# Side-chain swaps in a minibinder against an Acidobacteriota protein

The target was the dinitrogenase iron-molybdenum cofactor biosynthesis domain-containing protein from an Acidobacteriota bacterium.

Target sequence: MRVAIPLWEGRVSPVFDEASRILLVDVEQGRERHRREEALVAHNPFERAELFPRLGVEVLVCGMISQTQRAALSSAGIRIIPHICGSMDEVIGAVLDGRIESGALLMPGCGGDRVRRRRCRSAREKTRGVE

Starting binder sequence: MISIKELKERIESLEEKGEELQKRIEKLQSNGKISSGKPYSEDLKIHVEAYIKMLKSFKKKLKSNSYSKEDLQEDLDEVEEILEELEEDIKKLQ

Predicted complex (target, then binder):
């Protein structure tokens, strides 16, 4: 499994739409096999939707991401785990341990009841429309 | 159906709310109520700036006329809810 994580000064980039660098992490059976950093010069959603599959990316772990970017990448088969903040070591550790969606690394303002209910409803509606 | 003018006004209103929160966070830092050494407190300023930057990006999309109104409204709903949760969090720090 290849995971992409937008990178800014050793941390998850706060806004995916503005990210200029990405870390590619190869994960197998809860272990990191390889990592490499790439420049992310493509800001156009269509260019990113073409690029990420070519890089073998299956999962994007990111901060804030617009619906336009989400739609383009999801249509390309990329699973998106948004609203994550932390250092690369914290985030990679959570990915390896299967804790990345536990809520431990949520961005400020993203753990409240309003945002949780909205996120759950939105994900459910999109999943229902795609199967 | 919401107009382009109404969407722009909504974005600008949320920008103003974000800027007000930014000023409150800076005041809390200057008063010693939060410090740069605490993970959540350090993240507040960085992320409010990111939310404001994203709102400015949305305003630019309106000028280009290459956007989905439904997608943009969903983005604005999300940012608004985040800023409301942040406002409540900041009140607890005061």

All structures and binding changes described here were computed, not measured.

## Variant 1

The binder's swaps were tyrosine 40 to histidine and glutamate 85 to leucine. Tyr40 had rested on target Pro108, while Glu85 had touched target Gly109 and Gly112 and formed a salt bridge with Arg114. The variant was predicted to lose affinity relative to the start. His40 made no lasting target contact, and Leu85 lay against target Gly109 and Arg114. Losing the aromatic ring against proline may have mattered, although neither swap was isolated.

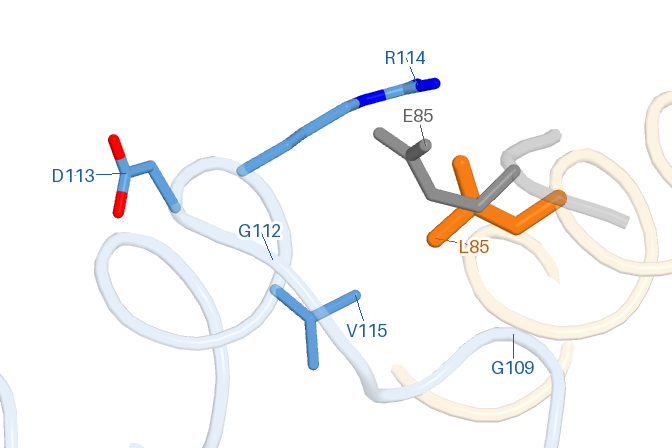
Glutamate 85 to leucine, with the old side chain gray, the new one orange, and target residues including Gly109, Gly112 and Arg114 blue. In every panel, a dashed line is a polar contact in that particular model; only those that persist from model to model count as bonds in the text.

## Variant 2

The binder received glutamate 74 to serine and aspartate 77 to glutamine. Both acids had paired with target Arg118, and Glu74 had also contacted target Gln67 and Ser122. These swaps tended to leave predicted binding alone. Ser74 only grazed Gln67, Gln77 lost steady contact, and binder Ser57 gained a hydrogen bond to target Glu18. The original salt bridges appeared dispensable.

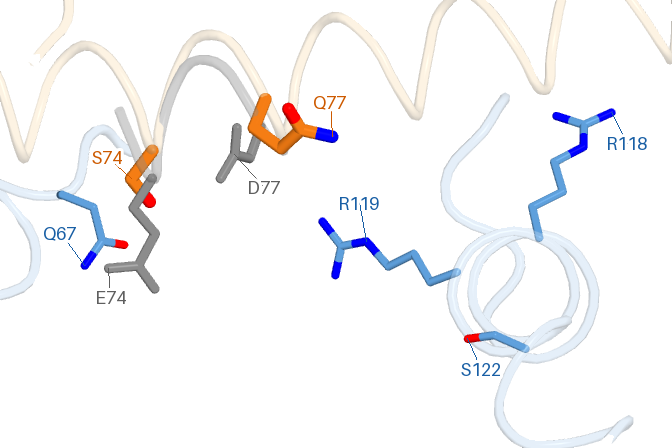
Glutamate 74 to serine and aspartate 77 to glutamine, with target Gln67, Arg118 and Ser122.

## Variant 3

Leucine 44 to methionine, at a binder position just brushing target Pro108, accompanied glutamate 74 to serine, beside target Gln67, Arg118 and Ser122. The prediction was that binding would probably be untouched if both were made. Met44 settled against Pro108, while Ser74 again hardly reached Gln67. The closer proline contact brought no evident benefit.

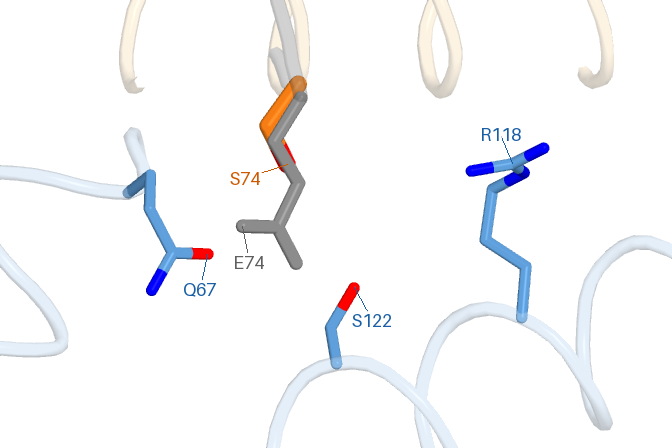
Glutamate 74 to serine, with target Gln67, Arg118 and Ser122.

## Variant 4

This binder carried isoleucine 82 to tyrosine and glutamate 85 to glutamine. Ile82 had touched target Gly109 and Cys110, and Glu85 target Gly109, Gly112 and Arg114. The variant was modelled as a worse binder than the running best. Tyr82 reached target Met64, His83, Cys110 and Val115, with hydrogen bonds to His83 and Arg119; Gln85 kept only the glycine contacts. Binder Leu86 left Gly109, suggesting that the bulky ring disturbed neighbouring packing despite its added contacts.

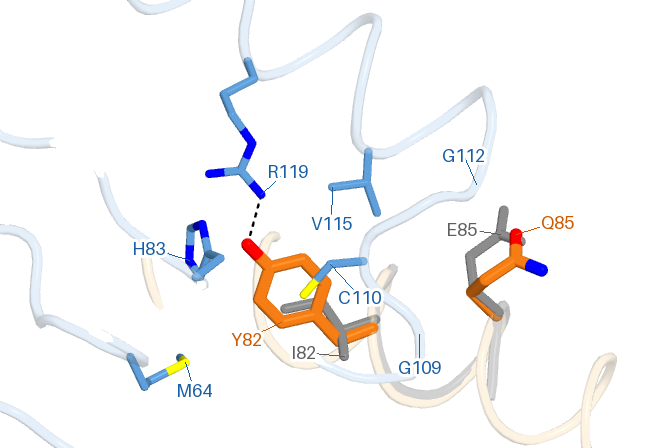
Isoleucine 82 to tyrosine and glutamate 85 to glutamine, with target Met64, His83, Gly109 and Cys110.

## Variant 5

Here histidine 47 to glutamine and leucine 86 to phenylalanine were examined. Binder His47 had lain against target Cys85, Met107 and Pro108, and binder Leu86 against target Pro108 and Gly109. Predicted binding was diminished. Gln47 retained Met107 and Pro108, and Phe86 only Pro108. Either replacement may have fitted this target loop less well.

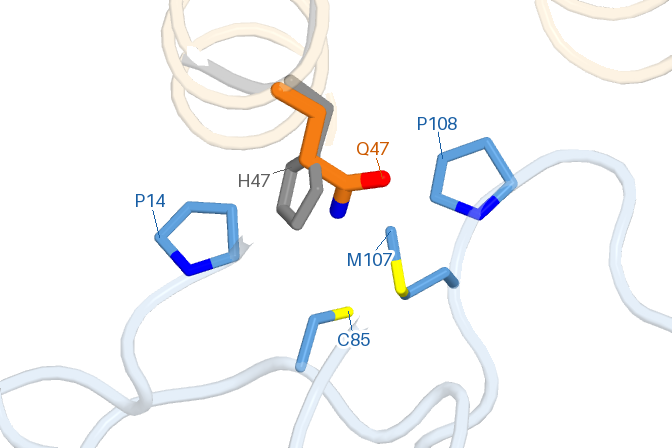
Histidine 47 to glutamine, with target Cys85, Met107 and Pro108.

## Variant 6

Aspartate 75 to glutamine was paired with glutamate 81 to asparagine. Binder Asp75 had touched target Ser66 and Gln67, hydrogen-bonding to the latter's backbone, and binder Glu81 had touched target Arg114 and Arg118. When these swaps entered the running best, predicted binding was greatly weakened. The binder could not be placed reliably, so no new contacts were available to explain the loss.

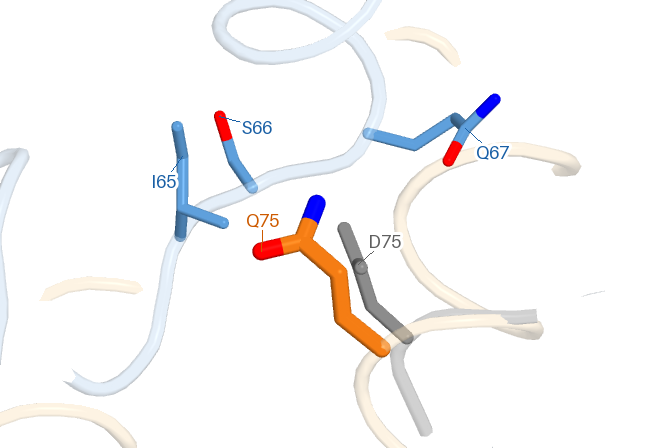
Aspartate 75 to glutamine, with target Ile65, Ser66 and Gln67.

## Variant 7

The binder's swaps were glutamate 74 to alanine and glutamate 84 to aspartate. Glu74 had engaged target Gln67, Arg118 and Ser122, and Glu84 had paired with target Arg114. The variant was expected to keep the affinity of the running best. Ala74 had no stable partner, and Asp84 touched Arg114 without a salt bridge. Binder Glu81 replaced Asp77 in pairing with Arg118, suggesting that nearby acids could substitute for one another.

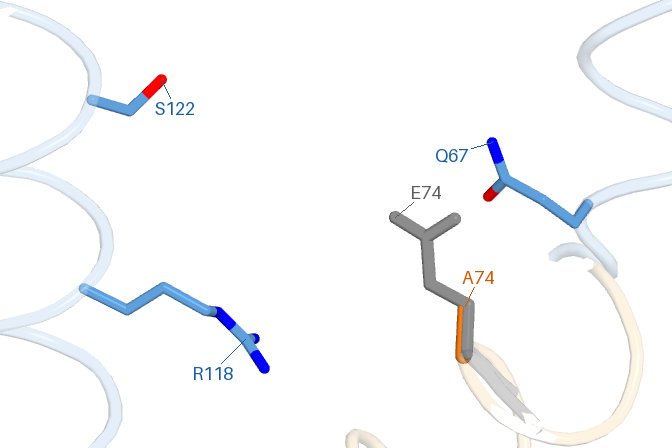
Glutamate 74 to alanine, with target Gln67, Arg118 and Ser122.

## Variant 8

Aspartate 71 to glutamate and aspartate 77 to asparagine were considered together. Binder Asp71 had touched target Gln67, and binder Asp77 had paired with target Arg118. The swaps tended to leave computed binding unchanged. The longer Glu71 added a hydrogen bond to target Thr68, while neutral Asn77 stayed against Arg118 without the salt bridge. These effects were presumably small or offsetting.

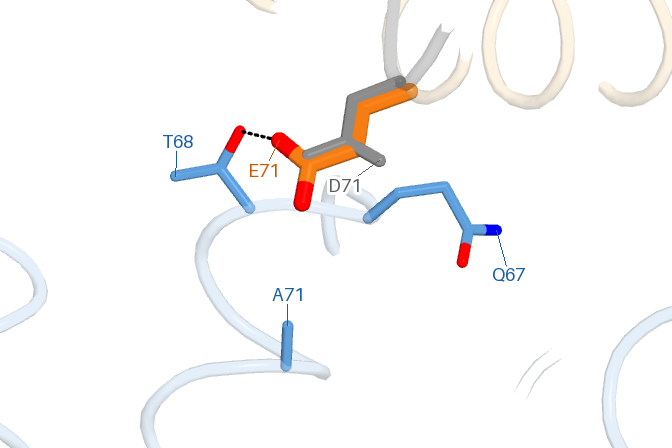
Aspartate 71 to glutamate, with target Gln67 and Thr68.

## Variant 9

The binder received glutamate 78 to aspartate and glutamate 85 to tyrosine. Glu78 had paired with target Arg70, hydrogen-bonded to His83 and touched Arg118; Glu85 had met target Gly109, Gly112 and Arg114. If both swaps were made, the prediction indicated, binding would probably be compromised. Asp78 paired with target Arg119 instead, while Tyr85 contacted Gly109 and Arg114. The shorter acid plausibly could not reach His83, though the tyrosine may also have contributed.

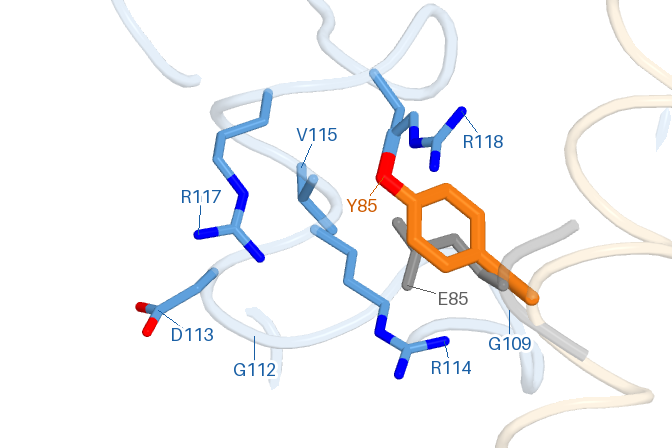
Glutamate 85 to tyrosine, with target Gly109, Gly112 and Arg114.

## Variant 10

Aspartate 75 to asparagine accompanied leucine 86 to valine. Binder Asp75 had contacted target Ser66 and Gln67, and binder Leu86 target Pro108 and Gly109. The variant was a poorer predicted binder than the running best. Asn75 preserved its contacts, including the backbone hydrogen bond, but Val86 scarcely reached its partners. Reduced packing or the missing charge could have been responsible.

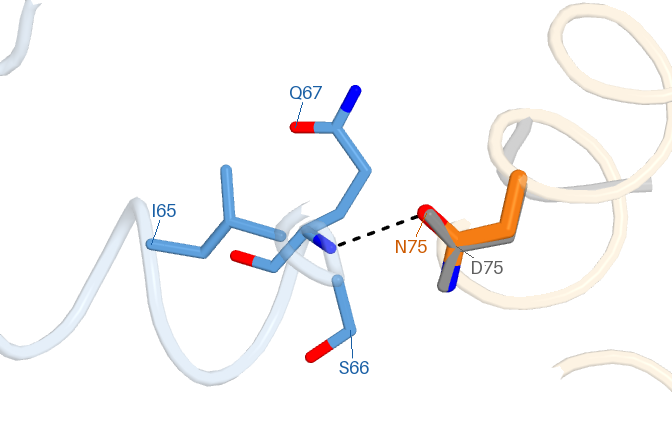
Aspartate 75 to asparagine, with target Ser66 and Gln67.

## Variant 11

Here aspartate 71 to histidine and aspartate 75 to leucine were examined. Both binder acids had contacted target Gln67, and Asp75 also target Ser66. Modelled binding was diminished. The binder shifted: both new residues met target Asp17, Leu75 kept Ser66, and binder Tyr51 lost target Met64, Met107 and Pro108. A leucine side chain cannot hydrogen-bond to the Gln67 backbone, which may have removed an anchor.

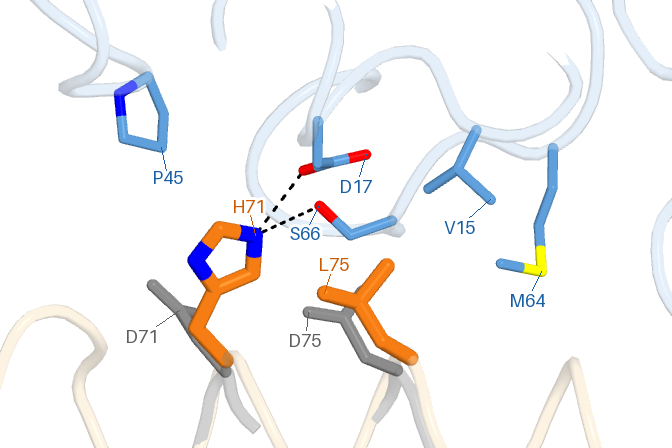
Aspartate 75 to leucine and aspartate 71 to histidine, with the old binder overlaid on the new pose beside target Asp17, Met64 and Ser66.

## Variant 12

The binder's swaps were serine 57 to aspartate and glutamate 74 to aspartate. Ser57 had grazed target Glu18, and Glu74 had engaged target Gln67, Arg118 and Ser122. When both were introduced, predicted binding was essentially unchanged. Asp74 paired with target Arg124, while Asp57 brought a like charge near Glu18. A new salt bridge from binder Lys53 to Glu18 perhaps offset that repulsion.

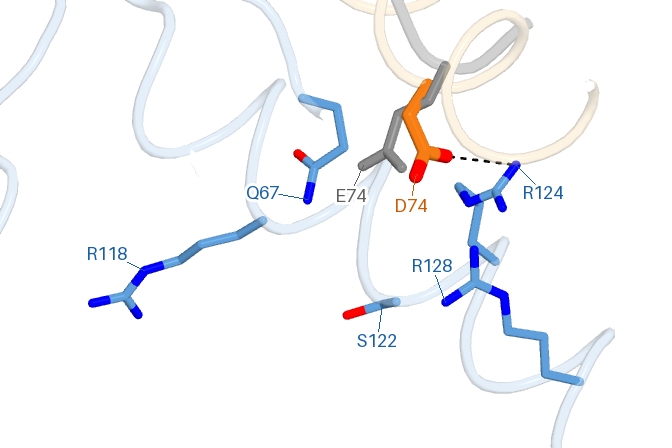
Glutamate 74 to aspartate, with target Gln67, Arg118 and Arg124.

## Variant 13

This binder carried glutamate 81 to glutamine and glutamate 88 to phenylalanine. Glu81 had touched target Arg114 and Arg118, and Glu88 had paired with Arg114. The variant was predicted to retain the affinity of the running best. Gln81 kept only Arg118, Phe88 made no persistent contact, and binder Glu74 and Asp77 lost their salt bridges to Arg118. These ion pairs seemed to contribute little.

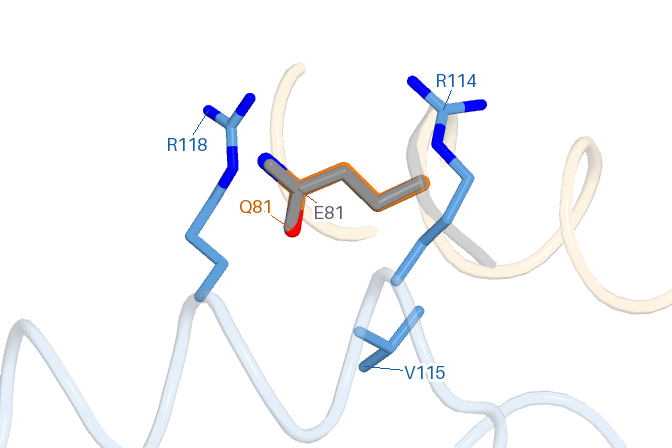
Glutamate 81 to glutamine, with target Arg114, Val115 and Arg118.

## Variant 14

Tyrosine 51 to phenylalanine and glutamate 85 to asparagine were considered together. Binder Tyr51 had touched target Met64 and Met107 and hydrogen-bonded to the Pro108 backbone; binder Glu85 had met target Gly109, Gly112 and Arg114. The swaps improved predicted binding, and this variant became the running best.

Phe51 only brushed Met64, while Asn85 hydrogen-bonded to the Gly109 backbone. Binder Asp43, Ile46 and His47 gained contacts with target Cys85, Arg11 and Met64, respectively. The short amide may have suited the accessible glycine backbone, or removing the hydroxyl may have let the helix resettle; the effects were not separated.

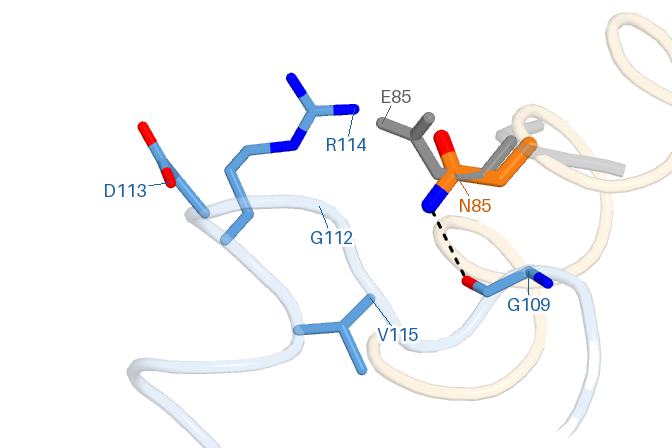
Glutamate 85 to asparagine, with target Gly109, Gly112 and Arg114.

## Variant 15

The new running best received valine 79 to isoleucine and glutamate 88 to lysine. In that binder, Val79 had grazed target Met64, and Glu88 had no steady target partner. The prediction was that binding would probably be improved if both were made, and they were carried forward. Neither new residue held a target contact, although binder Phe51 now rested against Met64. The contacts offered no direct explanation, but the larger isoleucine may have adjusted packing within the binder.

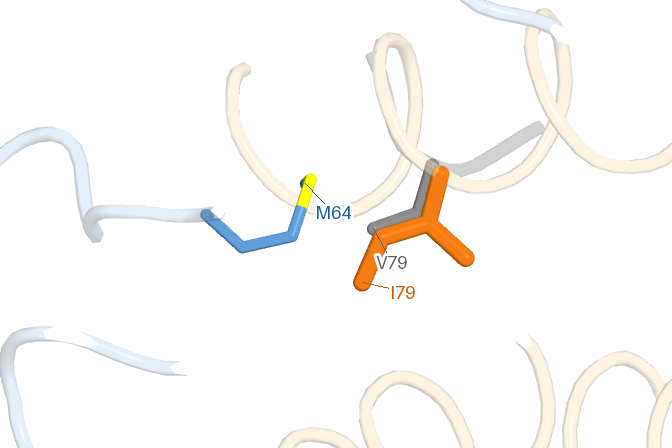
Valine 79 to isoleucine, with target Met64.

## Variant 16

Histidine 47 to asparagine accompanied glutamate 81 to tyrosine. Binder His47 had touched target Met64, Met107 and Pro108, hydrogen-bonding to the proline's backbone, and binder Glu81 had touched target Arg114. The variant was computed to be a worse binder than the running best. Asn47 kept only Met107, and Tyr81 met target Cys120. The smaller amide probably could not reproduce the histidine ring's fit, although the tyrosine's role remained open.

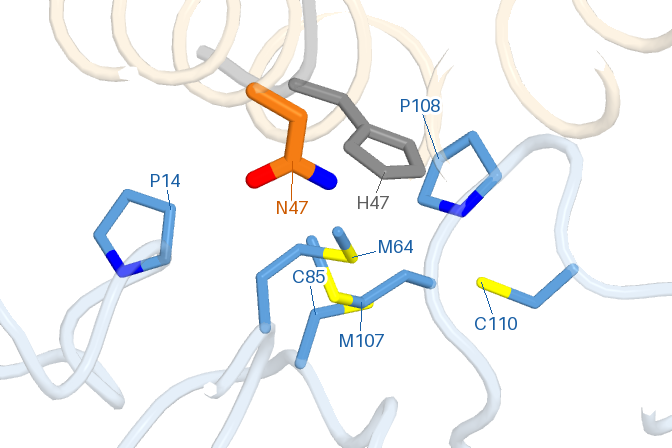
Histidine 47 to asparagine, with target Met64, Met107 and Pro108.

## Variant 17

Here serine 57 to histidine and leucine 86 to methionine were examined. Binder Ser57 had brushed target Glu18, and binder Leu86 had covered target Pro108 and Gly109. Predicted binding was diminished. His57 also only grazed Glu18, Met86 lost Gly109, and binder Ile82 lost target Met64. As with phenylalanine and valine, a poorer fit than leucine's at position 86 was a plausible cause.

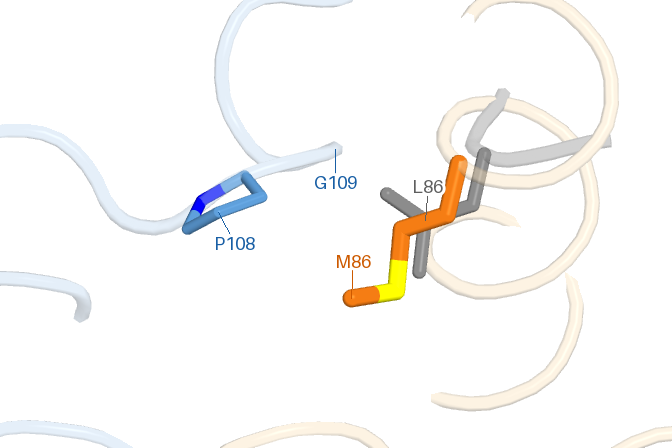
Leucine 86 to methionine, with target Pro108 and Gly109.

## The resulting design and the target's preferences

Variant 15 was the overall best, with a confidently modelled interface and far better predicted binding than the start. It combined tyrosine 51 to phenylalanine, valine 79 to isoleucine, glutamate 85 to asparagine and glutamate 88 to lysine.

Final binder sequence: MISIKELKERIESLEEKGEELQKRIEKLQSNGKISSGKPYSEDLKIHVEAFIKMLKSFKKKLKSNSYSKEDLQEDLDEIEEILENLEKDIKKLQ

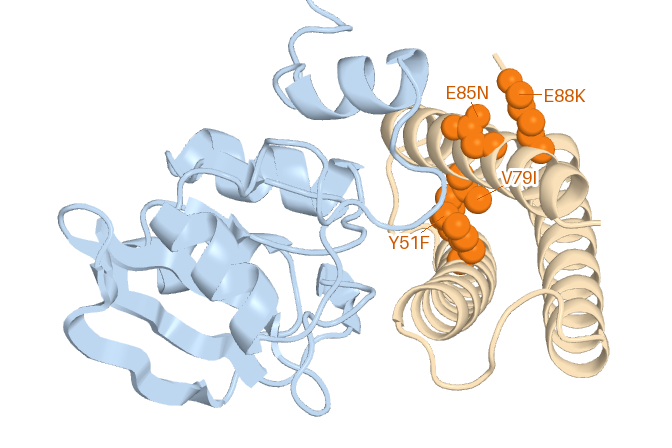
The final complex, with the target pale blue, the binder pale orange and side chains differing from the start as orange spheres.

The predictions favored two binder helices fitted closely against target Met64 and the loop from Met107 to Cys110. On the binder, this meant histidine at 47 and a short amide at 85 for backbone hydrogen bonds, with branched hydrophobic Ile82 and Leu86 and aromatic Tyr40 and Phe51 for packing. Binder Asp75 held the backbone of target Gln67, and binder Glu78 had the length to reach target His83. Binder Ile79 and Lys88 were favored together without direct contacts. Binder Asp43, Ile46, Ala50 and Met54 covered target Arg11, Pro14 and Val15 but were never varied.

Because swaps came in pairs, each positional preference remained an inference. Binder acids at 74, 77, 84 and 88 appeared replaceable despite their salt bridges to target arginines. The predictions favored avoiding amides at binder position 47, a shorter acid at 78, a bulky ring at 82, and the tested replacements of Tyr40, Asp75 and Leu86.